# Side-chain replacements in a nanobody against FliJ

The helical site examined on the flagellar export protein FliJ from Rhodobacterales posed a problem of mixed chemistry. Leucine, alanine and aromatic side chains lay among acidic and basic ones, so a binder had to cover nonpolar surface while accommodating charges of both signs. All structures and binding effects described here came from computation, and none was measured in an experiment.

Target sequence: MTRKKDLARLASLSGLILDQKLAVLQSLAAEREASLQRLRDLAQNNPGKYETPQDAQVALRYNRWADARRADINITLARQTAEWLDARAEAKHAFGRAEVLRQLQGKEAK

Starting nanobody (VHH) sequence: DVQLQESGGGLVQAGGSLRLSCAASGSTSSIQLMGWWRQAPGKEREFVARITRDGATRLADSVKGRFTISIDSAENTLALQMNRLKPEDTAVYYCFAFNDRLYWGQGTQVTVSS

Here is the predicted structure of the unmutated complex.
Amino acid sequence: MTRKKDLARLASLSGLILDQKLAVLQSLAAEREASLQRLRDLAQNNPGKYETPQDAQVALRYNRWADARRADINITLARQTAEWLDARAEAKHAFGRAEVLRQLQGKEAK
Amino acid sequence: DVQLQESGGGLVQAGGSLRLSCAASGSTSSIQLMGWWRQAPGKEREFVARITRDGATRLADSVKGRFTISIDSAENTLALQMNRLKPEDTAVYYCFAFNDRLYWGQGTQVTVSS
């Protein structure tokens, strides 16, 4: 009786922990994808034709600005990727723990 | 990679029902669980329900008894049956799938009017 109630409590807690780890993973994955999208946007927003020297100078200033932004985004993306990989590992472990406790509950019920 | 597409959202009166669907495509054989999150305006994303490949389910306390989650493995389609809907259920509902990575869709709007 007490062991069965304790196991049910642990299994319920493990489910809540898994829910929290999946929420963290989703948030970090979304932040990382937003950074990736910013890199794609910079690649697509290059100036058009260079018909005059003035057009070429605008393109040069844009490209220097864009290069600085890419460098900043890549620094952020490196940190985000490390956090995302950690959260992914934590979610995988939380899923495995929840599954083991579910199986043990089945065993106790016979 | 896994792609998820939600459908079935819309406007419904309080006390009514809606059925959300989520079609999964791509590398779906490795998916270990699927589920639903929701996000109301100005609020954090909230867990709603999930189901494992072998059919074990979990629902948030706020929706137990009203929502049912199921999966059609032959069509790789996740469903959320929502009954006795309340204005508090108004949110964008997102389908998610988990294996070693987490995937989610674009969301479908559910609006419950008084």
């Amino acid at each position: 009786m007490t062991r069965k109630k304790d196991l049910a409590r642990l299994a319920s807690l493990s489910g809540l922990i898994l829910d929290q780890k999946l929420a963290v993973l989703q948030s970090l994955a979304a932040e990382r994808e937003a950074s990736l999208q910013r890199l794609r946007d910079l690649a697509q927003n290059n100036p058009g034709k260079y018909e005059t020297p003035q057009d070429a100078q605008v393109a040069l200033r844009y490209n220097r600005w864009a290069d600085a932004r890419r460098a900043d985004i890549n620094i952020t993306l490196a940190r985000q990727t490390a956090e995302w990989l950690d959260a992914r590992a934590e979610a995988k472990h939380a899923f495995g723990r929840a599954e083991v406790l579910r199986q043990l509950q089945g065993k106790e019920a016979k | 990679d896994v792609q998820l597409q939600e459908s079935g959202g819309g406007l419904v009166q309080a006390g009514g029902s809606l059925r959300l669907s989520c079609a999964a495509s791509g590398s779906t054989s490795s998916i270990q669980l699927m589920g639903w999150w929701r996000q109301a305006p100005g609020k954090e994303r909230e867990f709603v329900a999930r189901i494992t490949r072998d059919g074990a389910t979990r629902l948030a306390d706020s929706v137990k008894g009203r929502f049912t989650i199921s999966i059609d493995s032959a069509e790789n389609t996740l469903a959320l049956q929502m009954n006795r809907l309340k204005p508090e259920d108004t949110a964008v509902y997102y389908c998610f799938a988990f294996n070693d990575r987490l995937y989610w869709g674009q969301g479908t709007q559910v609006t419950v009017s008084s």

Residues were numbered sequentially along each chain, without an antibody numbering scheme.

In the starting model, the nanobody's CDR1 residues Gln32 and Leu33 rested on target Phe95. From CDR2, Arg50 and Arg58 formed salt bridges with target Asp19, and Asp54 formed one with target Arg102. CDR3 lay across target Leu22, Leu25 and their neighbours. The framework also took part, with Trp37, Arg45, Phe47 and Trp104 meeting the target between Asp19 and Ala30. Each variant was made from the current lead, initially this starting design, and compared with it.

## F98M

Replacing CDR3 Phe98 with methionine was predicted to be very harmful. The phenyl ring had lain against target Leu22, Ala91, Lys92 and Phe95, spanning two stretches of helix that are far apart in sequence. The variant could not be placed reliably on the target. Methionine is hydrophobic but narrow and flexible, and it probably could not stand in for a broad, rigid ring.

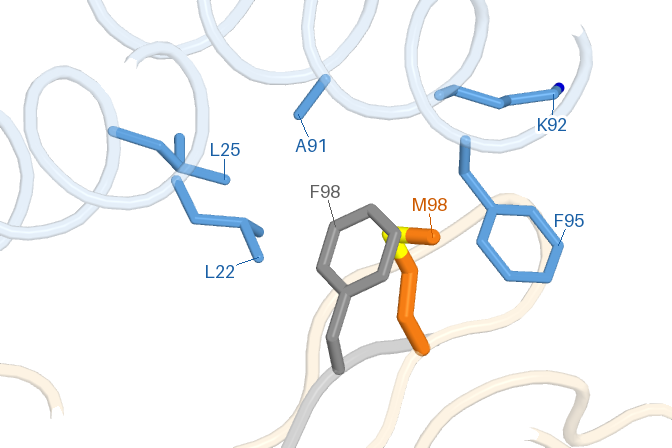
F98M is shown with target Leu22, Leu25, Ala91, Lys92 and Phe95, with the old side chain in gray, the new one in orange and target residues in blue. Here and below, any dashes link polar atoms that lie close in one sampled model; only those that persist from model to model count as bonds in the text.

## L102S

Predicted affinity fell sharply with L102S, also in CDR3. Binder Leu102 had covered target Leu25 and Gln26, whereas the serine variant yielded no dependable binding geometry. A short, polar side chain would presumably leave that nonpolar surface uncovered.

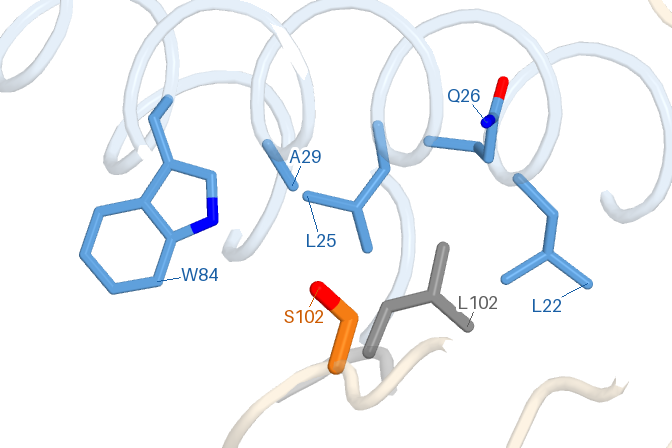
L102S is shown beside target Leu22, Leu25, Gln26, Ala29 and Trp84.

## D54Y

The CDR2 replacement D54Y was inferior by the score. Binder Asp54 had occupied a mixed electrostatic setting, paired with target Arg102 but close to the like charge of target Glu99. Tyrosine removed both the attraction and the repulsion while adding bulk. Its modelled complex was too uncertain to separate these effects, and the starting design remained the current lead.

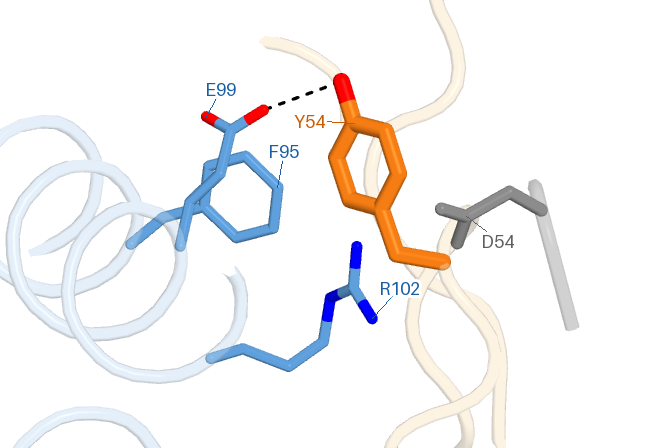
D54Y is drawn with target Phe95, Glu99 and Arg102.

## R101E

R101E, a charge reversal in CDR3, was expected to enhance affinity. Binder Arg101 had placed a positive charge near target Arg88, and Glu101 formed a salt bridge with that residue instead. Turning repulsion into attraction was the likely source of the gain, which came even though binder Phe96 loosened its contact with target Leu22. This variant became the current lead.

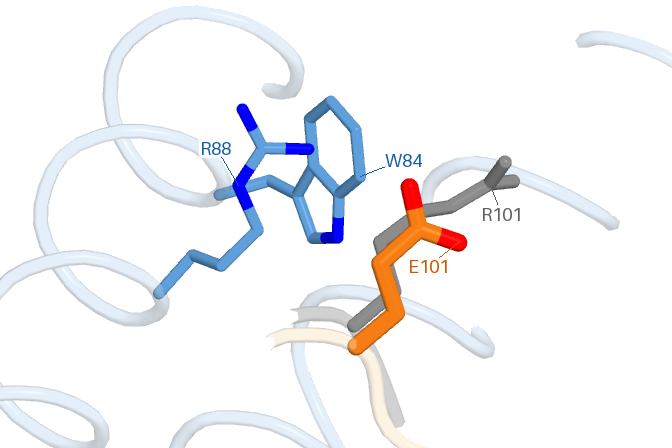
R101E appears alongside target Trp84 and Arg88.

## D54H

With D54H, predicted affinity fell. Histidine lay against target Arg102 but did not reproduce the aspartate's salt bridge. Elsewhere, binder Leu33 gained contact with target Leu22 and binder Arg58 settled against target Asp19. However, binder Ala56 left target Arg102, and binder Arg50 and Arg58 lost their hydrogen bond and packing, respectively, at target Gly15. Relief from target Glu99 apparently did not repay these losses.

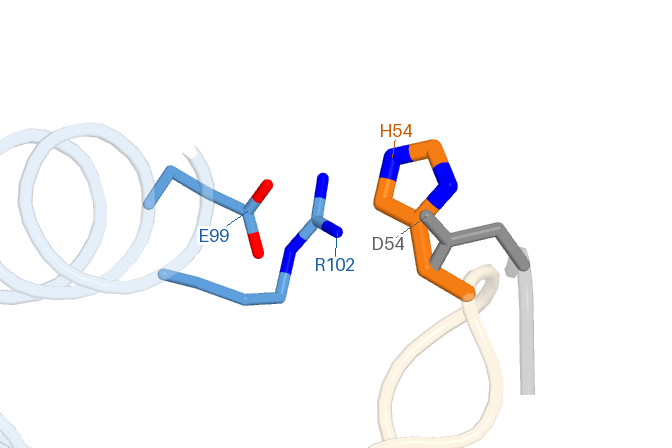
D54H is shown with target Glu99 and Arg102.

## D54G

Removing the side chain through D54G was expected to reduce affinity greatly. Glycine only grazed target Arg102, and the salt bridge was gone. Binder Leu33 picked up target Leu18 and Leu22, and binder Arg58 packed against target Asp19. In the framework, Arg45 lost its hydrogen bond to target Gln26 and Trp104 lost target Ala30. These distant changes suggested that the CDR2 ion pair helped to seat the whole nanobody, although glycine's flexibility might also have contributed.

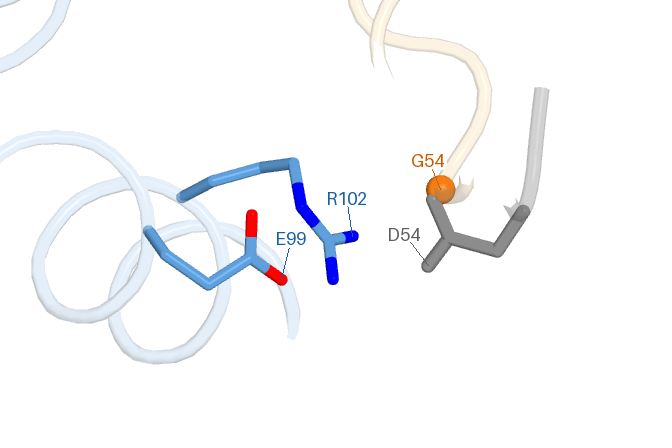
D54G is viewed next to target Glu99 and Arg102.

## L33S, R58G and F98M

The combination of L33S, R58G and F98M was far inferior by the score. In the current lead, CDR1 Leu33 touched target Phe95, while CDR2 Arg58 lay along target Gly15 and Leu16 and paired with Asp19. The variant gave up these side chains and the ring at binder position 98, and no credible complex emerged. F98M had been very damaging alone, so little could be learned about the other replacements.

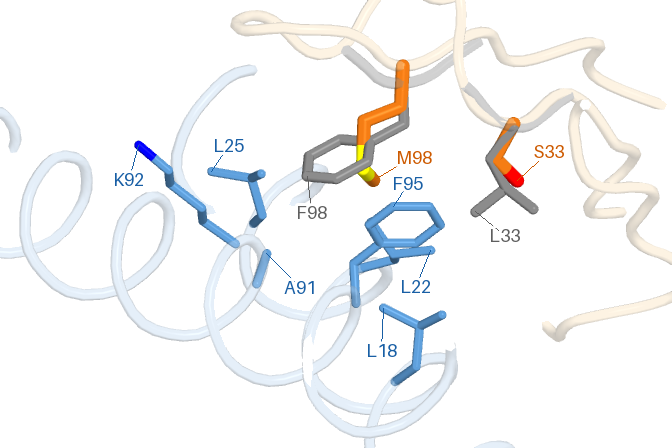
F98M and L33S are overlaid on the earlier design's pose, with target Leu18, Leu22, Leu25, Ala91, Lys92 and Phe95.

## F96W, F98L and L102P

Predicted affinity dropped steeply when F96W, F98L and L102P were introduced together in CDR3. They enlarged a residue that only brushed target Leu22, removed the ring facing target Ala91 and Phe95, and put proline opposite target Leu25 and Gln26. The binding arrangement was left unresolved. Lost packing and a backbone constrained by proline were both plausible causes.

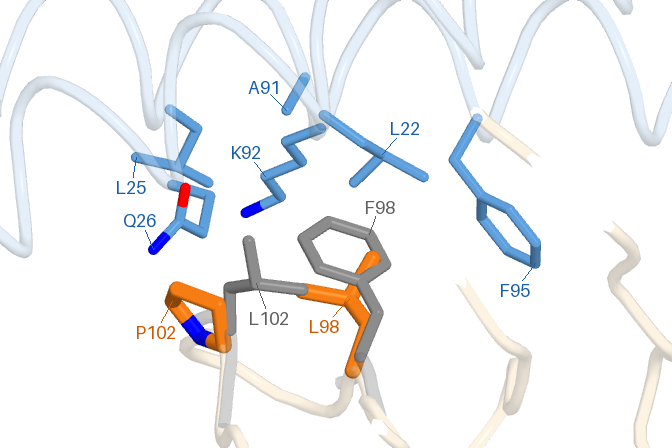
F98L and L102P are superimposed on the earlier design's pose, beside target Leu22, Leu25, Gln26, Ala91, Lys92 and Phe95.

## D54Q

D54Q was predicted to be harmful. The neutral amide made only glancing contact with target Glu99 and Arg102, and binder Phe98 lost its contact with target Phe95. Like tyrosine, histidine and glycine, glutamine lacked a negative charge. The simplest reading was that pairing with target Arg102 was worth more than avoiding Glu99.

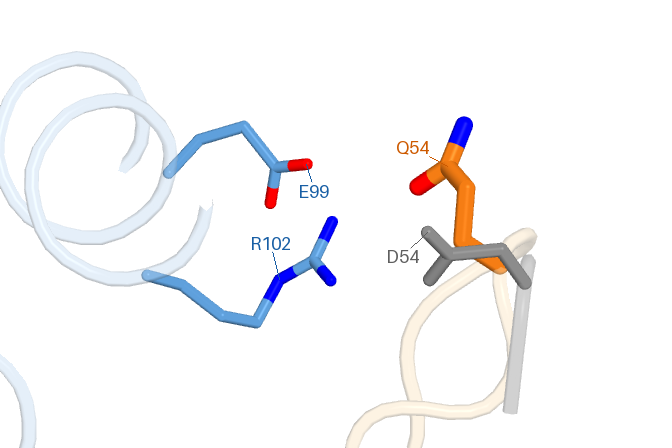
D54Q is displayed with target Glu99 and Arg102.

## R50Y, F96G and F98Y

Together, R50Y, F96G and F98Y were expected to reduce affinity severely. Binder Arg50 had formed a hydrogen bond to the backbone of target Gly15, leaned on Leu18 and paired with Asp19. Tyrosine could not supply its charge. The other replacements removed a ring near target Leu22 and added a hydroxyl at the largely nonpolar patch under binder position 98. No trustworthy complex was obtained, and no single replacement could be blamed. The R101E design remained the current lead.

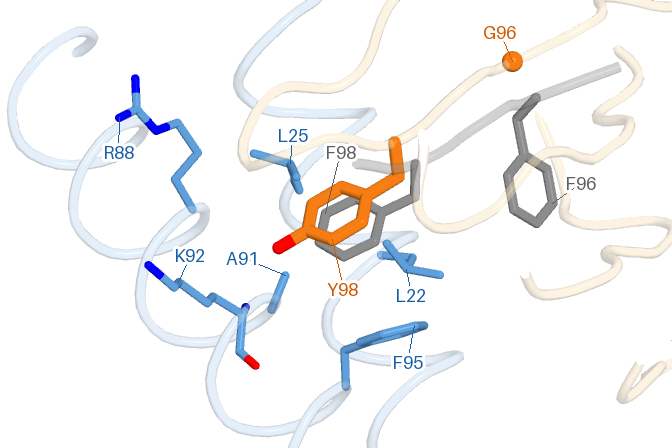
F98Y and F96G are shown with target Leu22, Leu25, Arg88, Ala91, Lys92 and Phe95.

## F98W

Predicted affinity rose with F98W. Tryptophan kept the phenylalanine's contacts with target Leu22, Ala91, Lys92 and Phe95 and also reached Leu25. The larger indole probably covered this patch more completely while remaining flat and rigid. The current lead now carried Trp98 and Glu101.

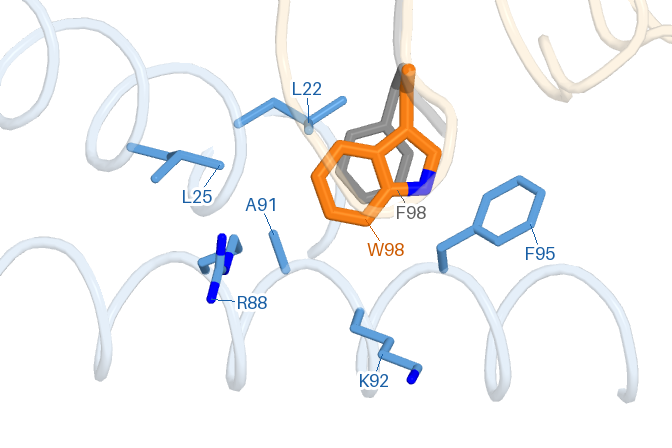
F98W is drawn among target Leu22, Leu25, Arg88, Ala91, Lys92 and Phe95.

## W98M

W98M was far inferior by the score. With the indole gone from the patch between target Leu22, Leu25 and Phe95, the model found no convincing placement for the nanobody. Methionine had now fared poorly in place of either aromatic residue, which suggested that hydrophobicity alone was insufficient here.

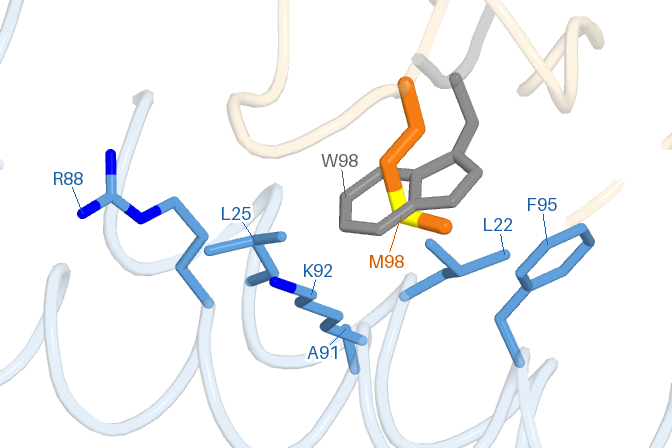
W98M is seen against target Leu22, Leu25, Arg88, Ala91, Lys92 and Phe95.

## R58E, W98M and E101Q

The set R58E, W98M and E101Q was predicted to be strongly harmful. It put a negative charge where binder Arg58 had paired with target Asp19, removed the indole, and neutralized the partner of target Arg88. The complex could not be modelled with any certainty. Both charge changes looked chemically unfavorable, but W98M by itself could have accounted for the result.

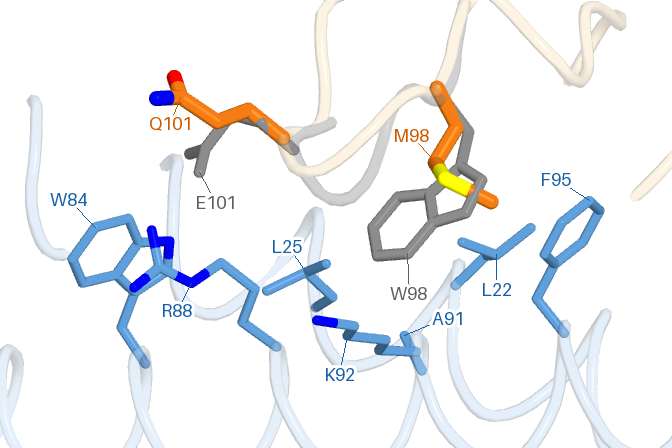
W98M and E101Q are laid over the earlier design's pose, with target Leu22, Leu25, Trp84, Arg88, Ala91, Lys92 and Phe95.

## D100Y

In CDR3, D100Y was expected to reduce affinity. Binder Asp100 had rested against target Lys92 and formed a salt bridge with it. Tyrosine kept the packing and extended it to target Phe95, while binder Arg58 gained packing against target Asp19. The added contact apparently failed to make up for the ion pair, and the Trp98, Glu101 design stayed the current lead.

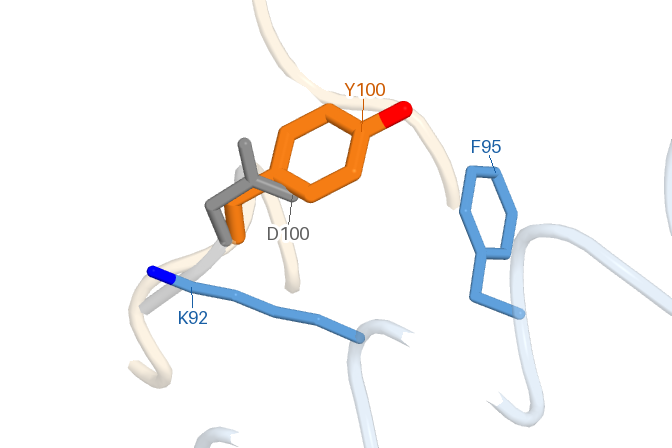
D100Y is shown beside target Lys92 and Phe95.

## F96Y, E101M and L102M

The CDR3 variant with F96Y, E101M and L102M was superior by the score. Binder Tyr96 lightly touched target Asp19, where phenylalanine had brushed Leu22. Binder Met101 gave up the salt bridge and instead lay against target Trp84 and Arg88, whose ring and long side chain offer surface for a flexible nonpolar residue. Binder Met102 kept target Leu25 and Gln26 and added Leu22.

The surrounding interface also shifted. Binder Leu33 gained target Leu22, and framework Arg45 gained hydrogen bonds to target Ser27 and the backbone of Ala23. Binder Trp37 left target Leu22, and binder Arg50 and Arg58 lost their contacts with target Gly15. Broader packing and the new hydrogen bonds plausibly outweighed the losses, but credit could not be assigned to any one replacement. All three were carried into the current lead.

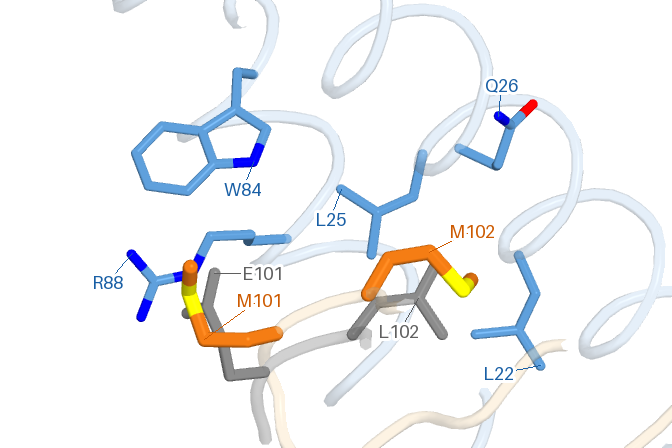
L102M and E101M are displayed with target Leu22, Leu25, Gln26, Trp84 and Arg88.

## W98I

W98I brought a large fall in predicted affinity. In the current lead, binder Trp98 contacted target Leu22, Ala91, Lys92 and Phe95, whereas the isoleucine variant had no well-defined bound arrangement. A compact, branched side chain probably could not span that surface as an aromatic ring did.

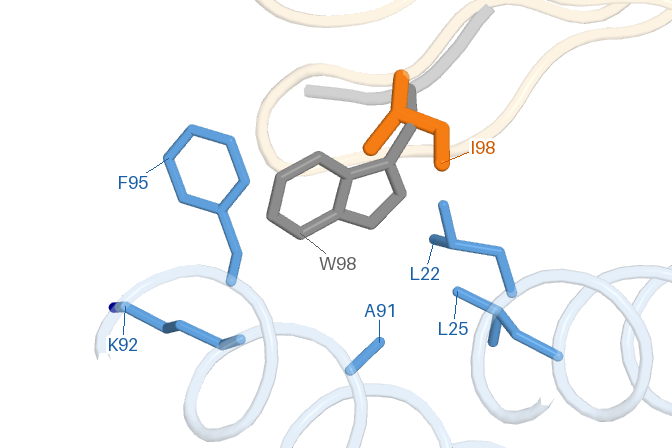
W98I is placed on the earlier design's pose, among target Leu22, Leu25, Ala91, Lys92 and Phe95.

## R58K, Y96K and D100E

Combining R58K, Y96K and D100E was predicted to be very harmful. Binder Arg58 had packed along target Leu16 and paired with Asp19, which binder Tyr96 just reached. Binder Asp100 paired with target Arg88 in this lead, having earlier paired with Lys92. R58K and D100E preserved charge but altered shape or reach, while Y96K exchanged a ring for a charged chain. The modelled complex was unreliable, so contacts could not explain the loss.

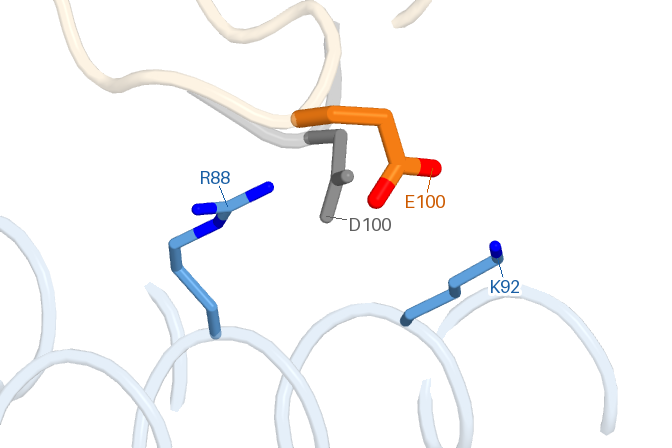
D100E is overlaid on the earlier design's pose, near target Arg88 and Lys92.

## T52S, W98F and M102L

The variant carrying T52S, W98F and M102L was inferior by the score. In CDR2, Ser52 made faint contact with target Arg102, where threonine had had no steady partner. Binder Phe98 retained target Leu22, Ala91 and Phe95 but lacked Lys92, and binder Leu102 no longer reached target Leu22. Binder Arg50 recovered its hydrogen bond to target Gly15, but Leu33 lost target Leu22 and Arg45 lost its bonds to target Ala23 and Ser27. Thinner coverage of the nonpolar patch was a reasonable explanation, consistent with the earlier gain from F98W alone.

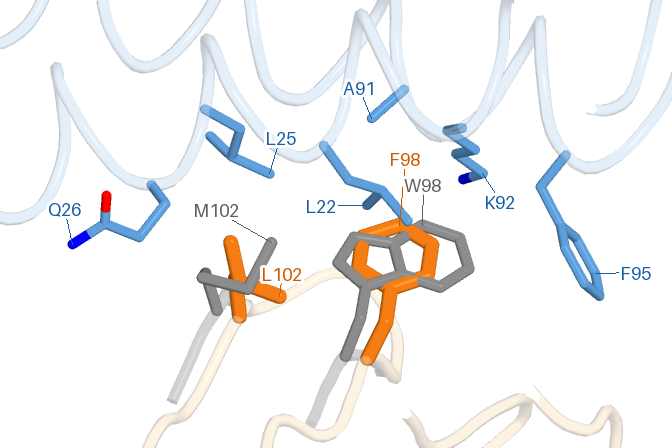
W98F and M102L are shown with target Leu22, Leu25, Gln26, Ala91, Lys92 and Phe95.

## Q32M, D54E and W98M

Predicted affinity fell heavily with Q32M, D54E and W98M. The replacements altered a CDR1 contact with target Phe95, lengthened the acid paired with target Arg102, and removed the indole. No reliable binding mode resulted. Because W98M had been so costly alone, the merits of the other replacements remained unknown, and the current lead was retained.

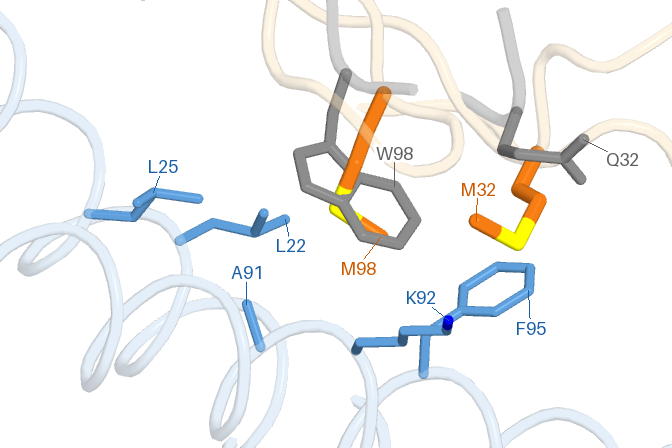
W98M and Q32M are drawn with target Leu22, Leu25, Ala91, Lys92 and Phe95.

## The final design

The best design overall carried F96Y, F98W, R101M and L102M relative to the start, all in CDR3. It was far superior to the starting nanobody by the score, and its interface was predicted with confidence.

Final nanobody sequence: DVQLQESGGGLVQAGGSLRLSCAASGSTSSIQLMGWWRQAPGKEREFVARITRDGATRLADSVKGRFTISIDSAENTLALQMNRLKPEDTAVYYCYAWNDMMYWGQGTQVTVSS

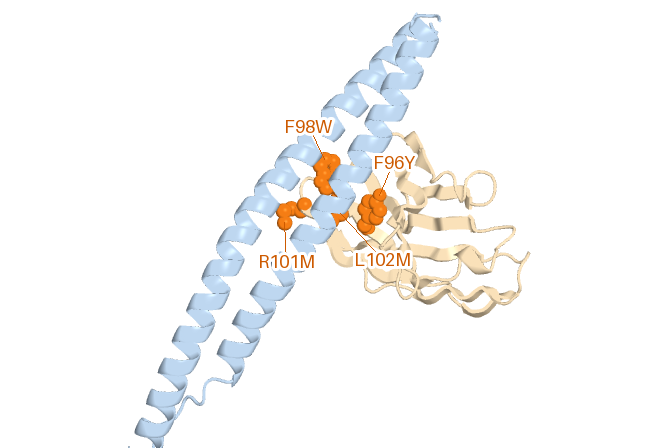
The whole final complex is shown with the target in pale blue, the binder in pale orange and side chains that differ from the start as orange spheres.

## What this target wants from a binder

The predictions favored a large aromatic residue at binder position 98, spanning target Leu22, Ala91, Lys92 and Phe95. Tryptophan did best and phenylalanine was workable. Binder position 102 suited a sizeable nonpolar side chain over target Leu25 and Gln26, either leucine or, in the best combination, methionine. At binder position 101, glutamate was favored over arginine opposite target Arg88, and methionine served in the final design by packing against target Trp84 and Arg88.

Around this core, the models favored keeping binder Asp54 against target Arg102 and binder Asp100 near target Lys92 and Arg88. Binder Arg50 and Arg58 remained paired with target Asp19, while framework Arg45 and Trp104 held the region around target Gln26. These residues, like Tyr96, were never tested alone, so their individual importance was less certain.

The predictions argued against methionine or isoleucine at binder position 98, serine at 102 and a positive charge at 101. They also disfavored trading the aspartate at 54 or 100 for an uncharged residue, even when the exchange added contacts or relieved a nearby repulsion.